Biochemist: The target is an ACT domain-containing protein from Actinomycetota: MATDLTLYLDDDPGELARVGDLLGKAGVNIAGLCAVTSGGGRAKVHILVQDATPAFEALHGGGIEIAEEQEVIVLDVEDRPGALGEVVHKLGAANVNLETVYLATNTRLVLAADSLAQAKAALG

The starting minibinder is: SHPLIVAFDRELAIASRKYGLSDRDAAYLRNHLTKKIRRGIRPGEGEAAYRSAVDKLRRYSAALKANN

A model of the two together, with the target as the first chain:
Amino acid sequence: MATDLTLYLDDDPGELARVGDLLGKAGVNIAGLCAVTSGGGRAKVHILVQDATPAFEALHGGGIEIAEEQEVIVLDVEDRPGALGEVVHKLGAANVNLETVYLATNTRLVLAADSLAQAKAALG
Amino acid sequence: SHPLIVAFDRELAIASRKYGLSDRDAAYLRNHLTKKIRRGIRPGEGEAAYRSAVDKLRRYSAALKANN
Repeated sequence: MATDLTLYLDDDPGELARVGDLLGKAGVNIAGLCAVTSGGGRAKVHILVQDATPAFEALHGGGIEIAEEQEVIVLDVEDRPGALGEVVHKLGAANVNLETVYLATNTRLVLAADSLAQAKAALG
Repeated sequence: SHPLIVAFDRELAIASRKYGLSDRDAAYLRNHLTKKIRRGIRPGEGEAAYRSAVDKLRRYSAALKANN
């Protein structure tokens, strides 16, 4: 519950499925996912995992480069209007620089920041 | 010659010998694990970033050894 992995995949329908197969075979749960394409033939994919080591082993062993990894804060957030805004307002008030934000399974919020210590302090 | 990168490279040499890393894997781990340090770290956060990078170096090197 702490690691965001960034992959750059060819914009090929089977590439994300292959990532899912490699991680699934290794017993690695994908706890969150965000994928966007620039339209330039590559997709930027963020994958949330609890333990980066077995994910690294599976992906690297399958020939998939992990472009970045970063520790993240994962929060439970109520599934109601305004709930996300309350969290990010605290971070904004503390001038925390967020690099990556997405939603994960079970109404959780994933936050990557320049300083996790500063972000944690702001969230109190 | 960033001091934390110099220190990491010393640990990388140790890990490469201990786990038999190929030159390609050692270069991959160096580039991957020092990226945050090379990008710049807020004052006071360098030691934690260095410790995290070295811990991952040891874990990933061991994982690469197990696959051989």

Structural biologist: All structures and binding effects here are computed predictions, not laboratory measurements.

Biochemist: Binder Y28 touches target F56, E65 and the I66 backbone; binder E45 hydrogen-bonds to target S115; binder L64 and N67 cover target F56, H60 and E57. Is Y28->L + E45->H + L64->Q + N67->T likely to make the binder stickier?

Structural biologist: No, likely less sticky. The mutant cannot be placed reliably, so its contacts offer no explanation.

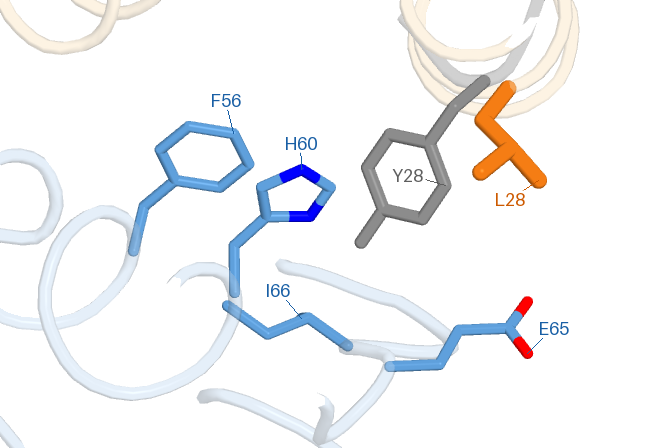
Y28->L overlaid on the earlier pose, with the old side chain gray, the new one orange, and target F56, H60, E65 and I66 blue. Only one of the repeated predictions is pictured each time, with dashes for its possible hydrogen bonds; the text goes by what most predictions agree on, which may be fewer bonds.

Biochemist: Binder R42 rests against target S115, and binder Y28 against target F56 and E65. Would you expect Y28->H + R42->N to destabilise the complex?

Structural biologist: Yes, it is likely destabilised, so the start remains the running best. No dependable pose emerges, and neither change can be blamed alone.

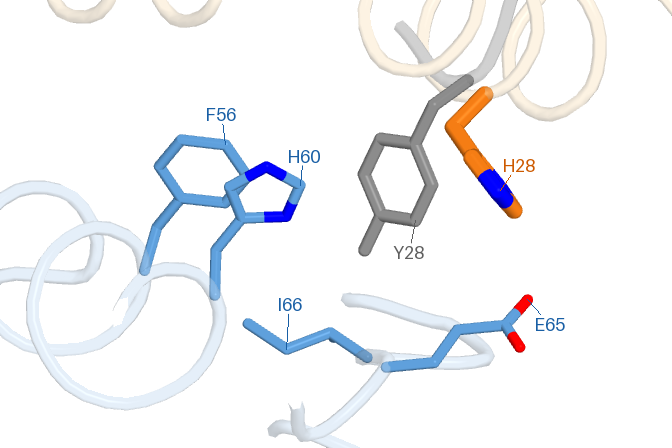
Y28->H on the earlier pose, with target F56, H60, E65 and I66.

Biochemist: In helix 2, binder H32 touches target I66, E68 and E69, hydrogen-bonding to E69 and the I66 backbone. Does H32->L favour binding or disfavour it?

Structural biologist: The prediction strongly favours it, making this the running best. Leucine keeps those neighbours without the hydrogen bonds, and binder K36 gains salt bridges to target E69 and E71. The site probably suits a nonpolar side chain, which is cheaper to shield from water than histidine.

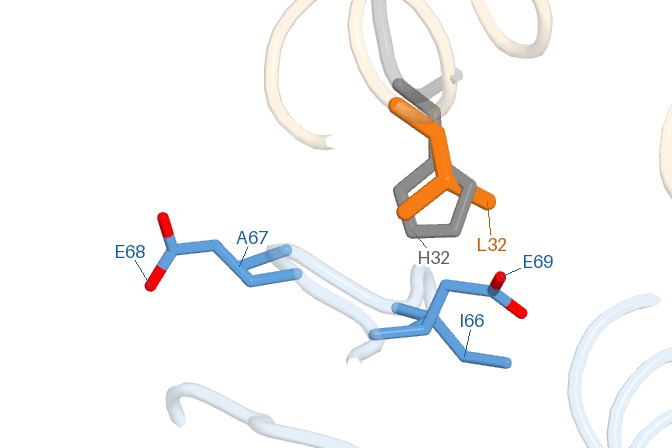
H32->L with target I66, A67, E68 and E69.

Biochemist: Binder D25 and Y60 hydrogen-bond to target H60 and E69 respectively; binder L32 touches target I66, E68 and E69; binder A63 meets target E57. Is D25->H + L32->F + Y60->E + A63->E likely to make it stickier?

Structural biologist: No, likely far less sticky, with no trustworthy pose. The acidic target surface may repel the added glutamates, though the other changes could also contribute.

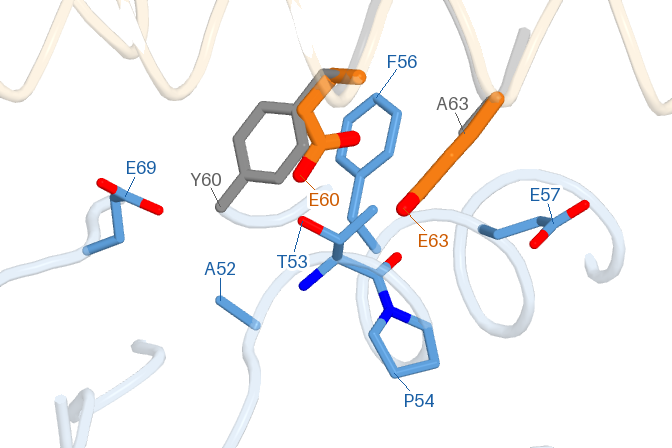
Y60->E + A63->E on the earlier pose, with target T53, F56, E57 and E69.

Biochemist: In helix 3, binder L64 lies against target F56 and H60, and binder N67 against target E57. Would you expect L64->I + N67->Q to destabilise the complex?

Structural biologist: No, it is likely stabilised, and both changes carry forward. Isoleucine keeps the same partners, while glutamine hydrogen-bonds to target H60 and the E57 backbone. Its extra reach may help, but that effect isn't isolated.

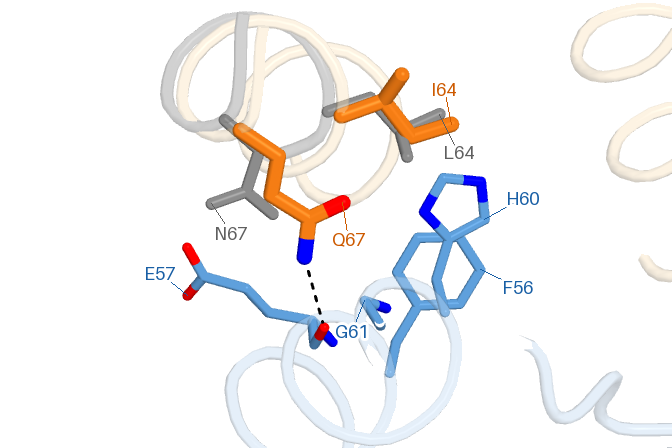
L64->I + N67->Q with target F56, E57, H60 and G61.

Biochemist: Binder Y28 contacts target F56, H60, E65 and I66; binder Y60 contacts target A52, T53, F56 and E69. Does Y28->H + Y60->M favour binding or disfavour it?

Structural biologist: It is predicted to disfavour it heavily. Histidine loses target H60, and methionine keeps only target F56. Giving up binder Y60's broad ring and its hydrogen bond to target E69 is a plausible part of the cost.

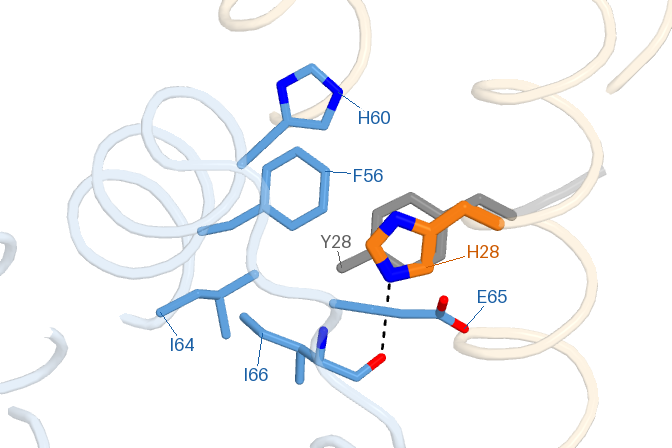
Y28->H with target F56, H60, I64, E65 and I66.

Biochemist: Binder K35 hydrogen-bonds to the target's A67 backbone and leans on its E68; binder I64 covers target F56 and H60. Is K35->I + I64->A likely to make it stickier?

Structural biologist: No, likely much less sticky. The pose shifts, with the new isoleucine on target E65 and alanine making no lasting contact. Losing a hydrogen-bond donor and nonpolar bulk together probably loosens the fit.

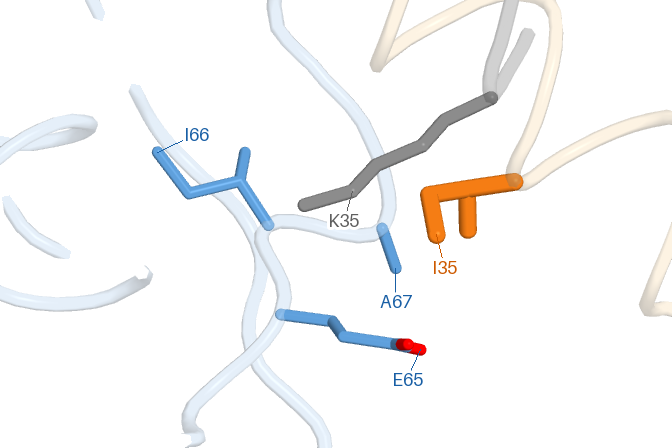
K35->I with target E65, I66 and A67, the old binder overlaid on the new pose.

Biochemist: Binder P43 sits against target D114 and S115. Would you expect P43->A to destabilise the complex?

Structural biologist: No, stability likely stays about the same, and the running best stands. Alanine still touches target S115, suggesting that the proline ring adds little.

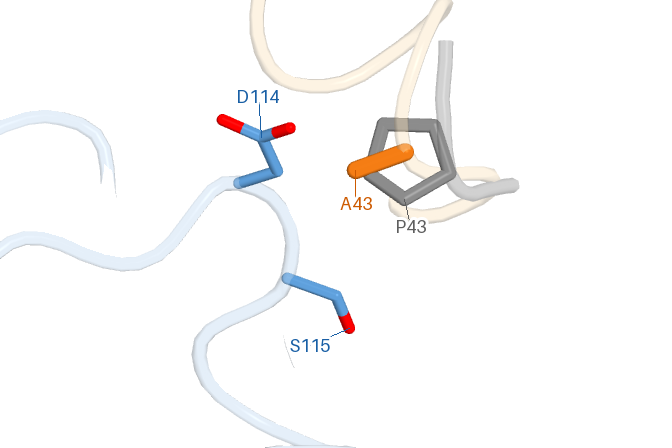
P43->A with target D114 and S115.

Biochemist: Binder Y28 spans target F56, H60, E65 and I66, while binder S52 hydrogen-bonds to target E71. Does Y28->E + S52->H favour binding or disfavour it?

Structural biologist: Disfavours it, in the prediction. Glutamate retains only target E65, a like charge, and histidine just grazes target E71. Repulsion and lost hydrogen bonds may both matter.

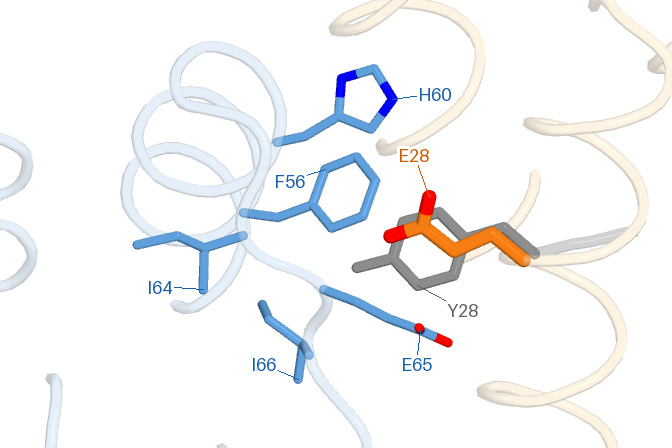
Y28->E with target F56, H60, I64, E65 and I66.

Biochemist: Binder R39 forms salt bridges with target E68 and E99. Binder L32 touches target I66 and E68, binder P43 target D114 and S115, and binder Y60 the patch around target F56 and E69. Is L32->R + R39->H + P43->H + Y60->W likely to make it stickier?

Structural biologist: No, likely far less sticky. The pose is uncertain, so burying a charge at binder position 32 and crowding position 60 are only possible explanations.

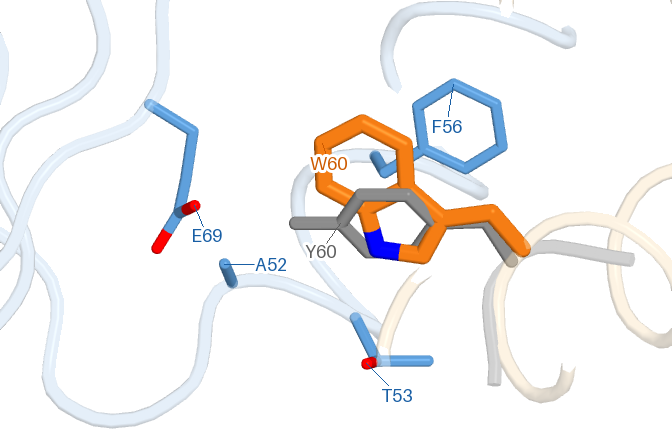
Y60->W with target A52, T53, F56 and E69.

Biochemist: Besides those salt bridges, binder R39 touches target Q70. Would you expect R39->H alone to destabilise the complex?

Structural biologist: Yes, it is likely destabilised. Histidine makes no steady contact, and binder K35 and K36 lose their bonds to target A67 and E69 respectively. A shorter, mostly neutral side chain presumably cannot bridge the glutamates as arginine does.

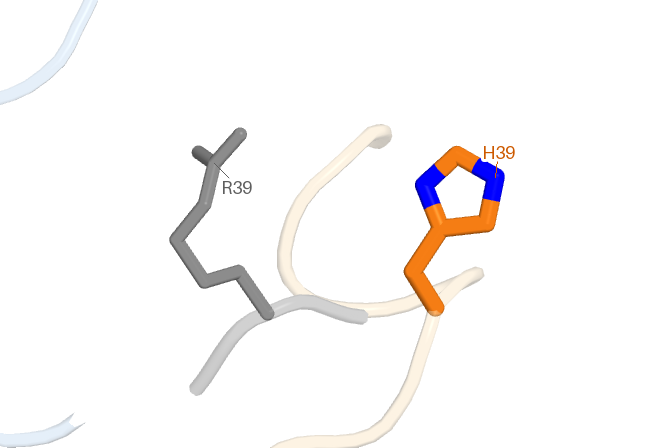
R39->H, the old binder overlaid on the new pose, with no target residue near enough to draw.

Biochemist: Binder L32 nestles against target I66 and E68; binder Q67 hydrogen-bonds to target E57 and H60. Does L32->I + Q67->T favour binding or disfavour it?

Structural biologist: It is expected to disfavour it. Isoleucine only skims its target neighbours, while threonine touches target E57 but loses the hydrogen bonds. Both branch close to the backbone and may lack the reach needed.

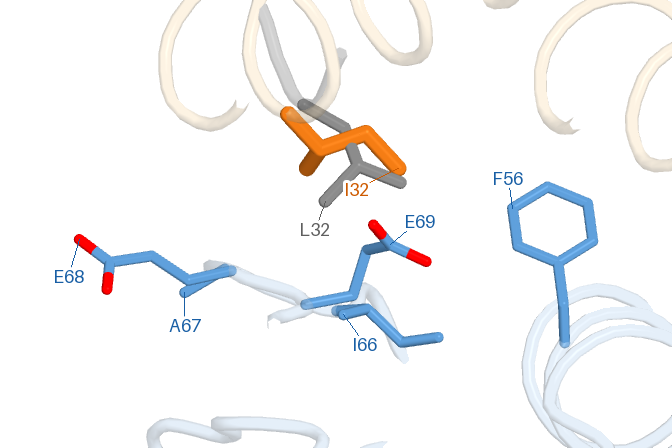
L32->I with target F56, I66, A67, E68 and E69.

Biochemist: Returning to binder P43, beside target D114 and S115, is P43->K likely to make it stickier?

Structural biologist: No, likely about unchanged, so proline stays. Lysine gains a salt bridge to target E99 and a hydrogen bond to the target's A113 backbone, but binder E45 lets go of target S115. The gains and losses may cancel.

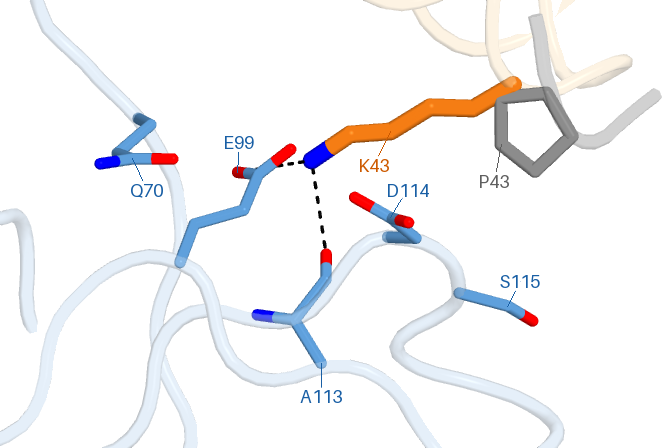
P43->K with target Q70, E99, A113, D114 and S115.

Biochemist: Binder R24 and A66 brush target E65 and E57 respectively; binder L29 touches target F56; binder E45 hydrogen-bonds to target S115 and A117. Would you expect R24->Y + L29->H + E45->D + A66->L to destabilise the complex?

Structural biologist: Yes, it is likely greatly destabilised. Without a credible pose, the cause stays unclear.

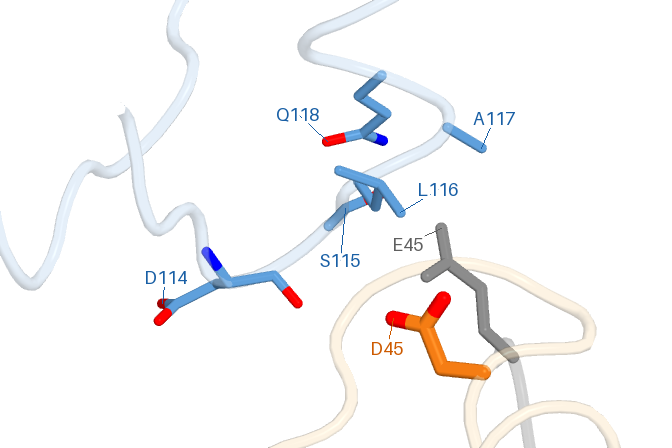
E45->D on the earlier pose, with target D114, S115, L116, A117 and Q118.

Biochemist: Binder K36 pairs with target E69 and E71. Binder L29 meets target F56, binder P43 target D114 and S115, and binder A63 target E57. Does L29->V + K36->I + P43->A + A63->I favour binding or disfavour it?

Structural biologist: Favours it, as modelled, and this becomes the running best. Binder V29 and A43 make little contact, and binder I36 rests on target E69 without the salt bridges. Binder I63 and L32 now reach target F56, and binder R59 hydrogen-bonds to target T53. Better burial of that phenylalanine may outweigh the losses, though no single change can take the credit.

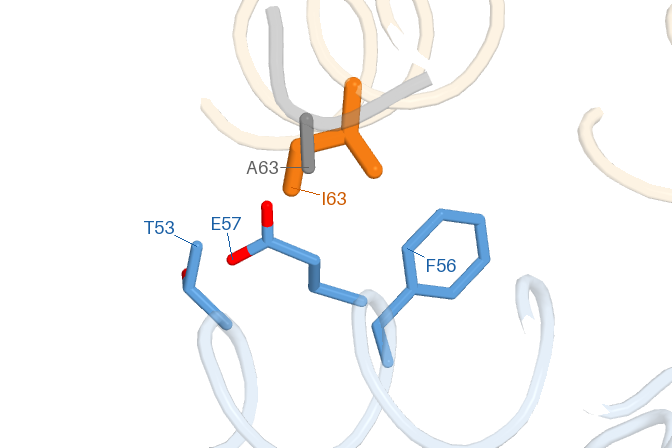
A63->I with target T53, F56 and E57.

Biochemist: Binder A15, S16 and A27 have no stable target contacts, while binder Y28 still meets target F56, H60, E65 and I66. Is A15->V + S16->A + A27->S + Y28->H likely to make it stickier?

Structural biologist: No, likely much the same, and none is kept. Only histidine contacts the target, retaining E65 and the I66 backbone bond. A new salt bridge from binder R24 to target E65 may offset the lost packing.

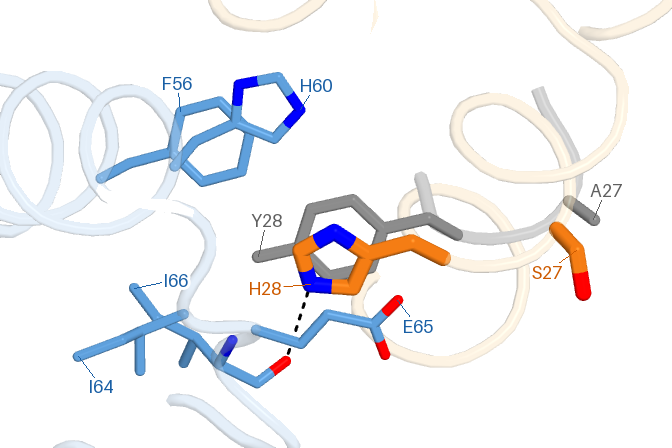
A27->S + Y28->H with target F56, H60, I64, E65 and I66.

Biochemist: Binder I36 touches target E69; binder Y60 hydrogen-bonds to it and covers target T53 and F56. Would you expect I36->N + Y60->V to destabilise the complex?

Structural biologist: Yes, likely severely. Asparagine bonds to the target's E69 backbone, but valine keeps only target F56, and binder R59 loses target T53. Every mutant replacing binder Y60 fares far worse, suggesting that tyrosine matters, although it is never changed alone.

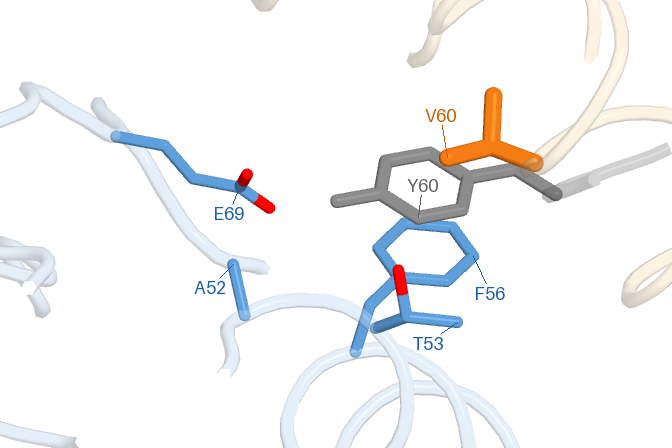
Y60->V with target A52, T53, F56 and E69.

Biochemist: Neither binder S16 nor V29 consistently touches the target. Does S16->A + V29->L favour binding or disfavour it?

Structural biologist: Neither, it seems from the prediction. Alanine stays clear of the target, and leucine regains target F56, which is perhaps already covered well enough.

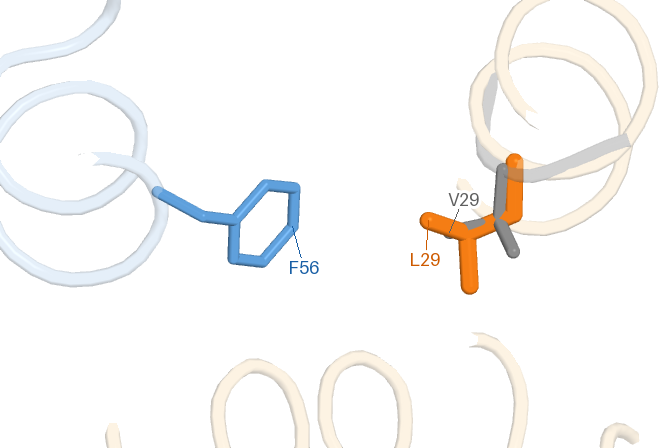
V29->L with target F56.

Biochemist: Which design ranks best overall?

Structural biologist: The one carrying L29->V + H32->L + K36->I + P43->A + A63->I + L64->I + N67->Q, predicted to bind far better than the start, with a confidently modelled interface: SHPLIVAFDRELAIASRKYGLSDRDAAYVRNLLTKIIRRGIRAGEGEAAYRSAVDKLRRYSAIIKAQN

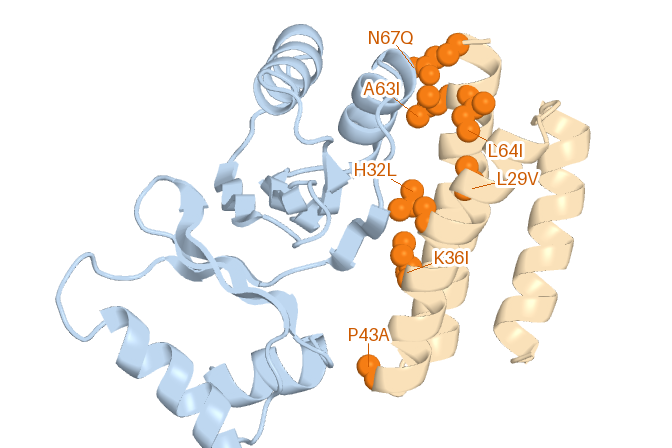
The final complex, target pale blue and binder pale orange, with side chains that differ from the start as orange spheres.

Biochemist: What does this target want from a binder?

Structural biologist: The predictions favour nonpolar packing around target F56, supplied from helices 2 and 3 by binder L32, I63 and I64, with the clearest evidence for leucine at 32. They also favour rings that can hydrogen-bond: tyrosine at binder position 60, and tyrosine at 28, where histidine is tolerated in one combination.

Around that core, they favour long polar side chains: binder R39 for target E68 and E99, binder K35 for the target's A67 backbone, and binder Q67 for target H60 and the nearby backbone. Binder position 43 accepts proline, alanine or lysine, and 29 leucine or valine.

They argue against histidine at binder position 32 or 39 and, from combined changes only, against acidic residues at 28, 60 or 63, replacing Y60, or shortening 64 or 67.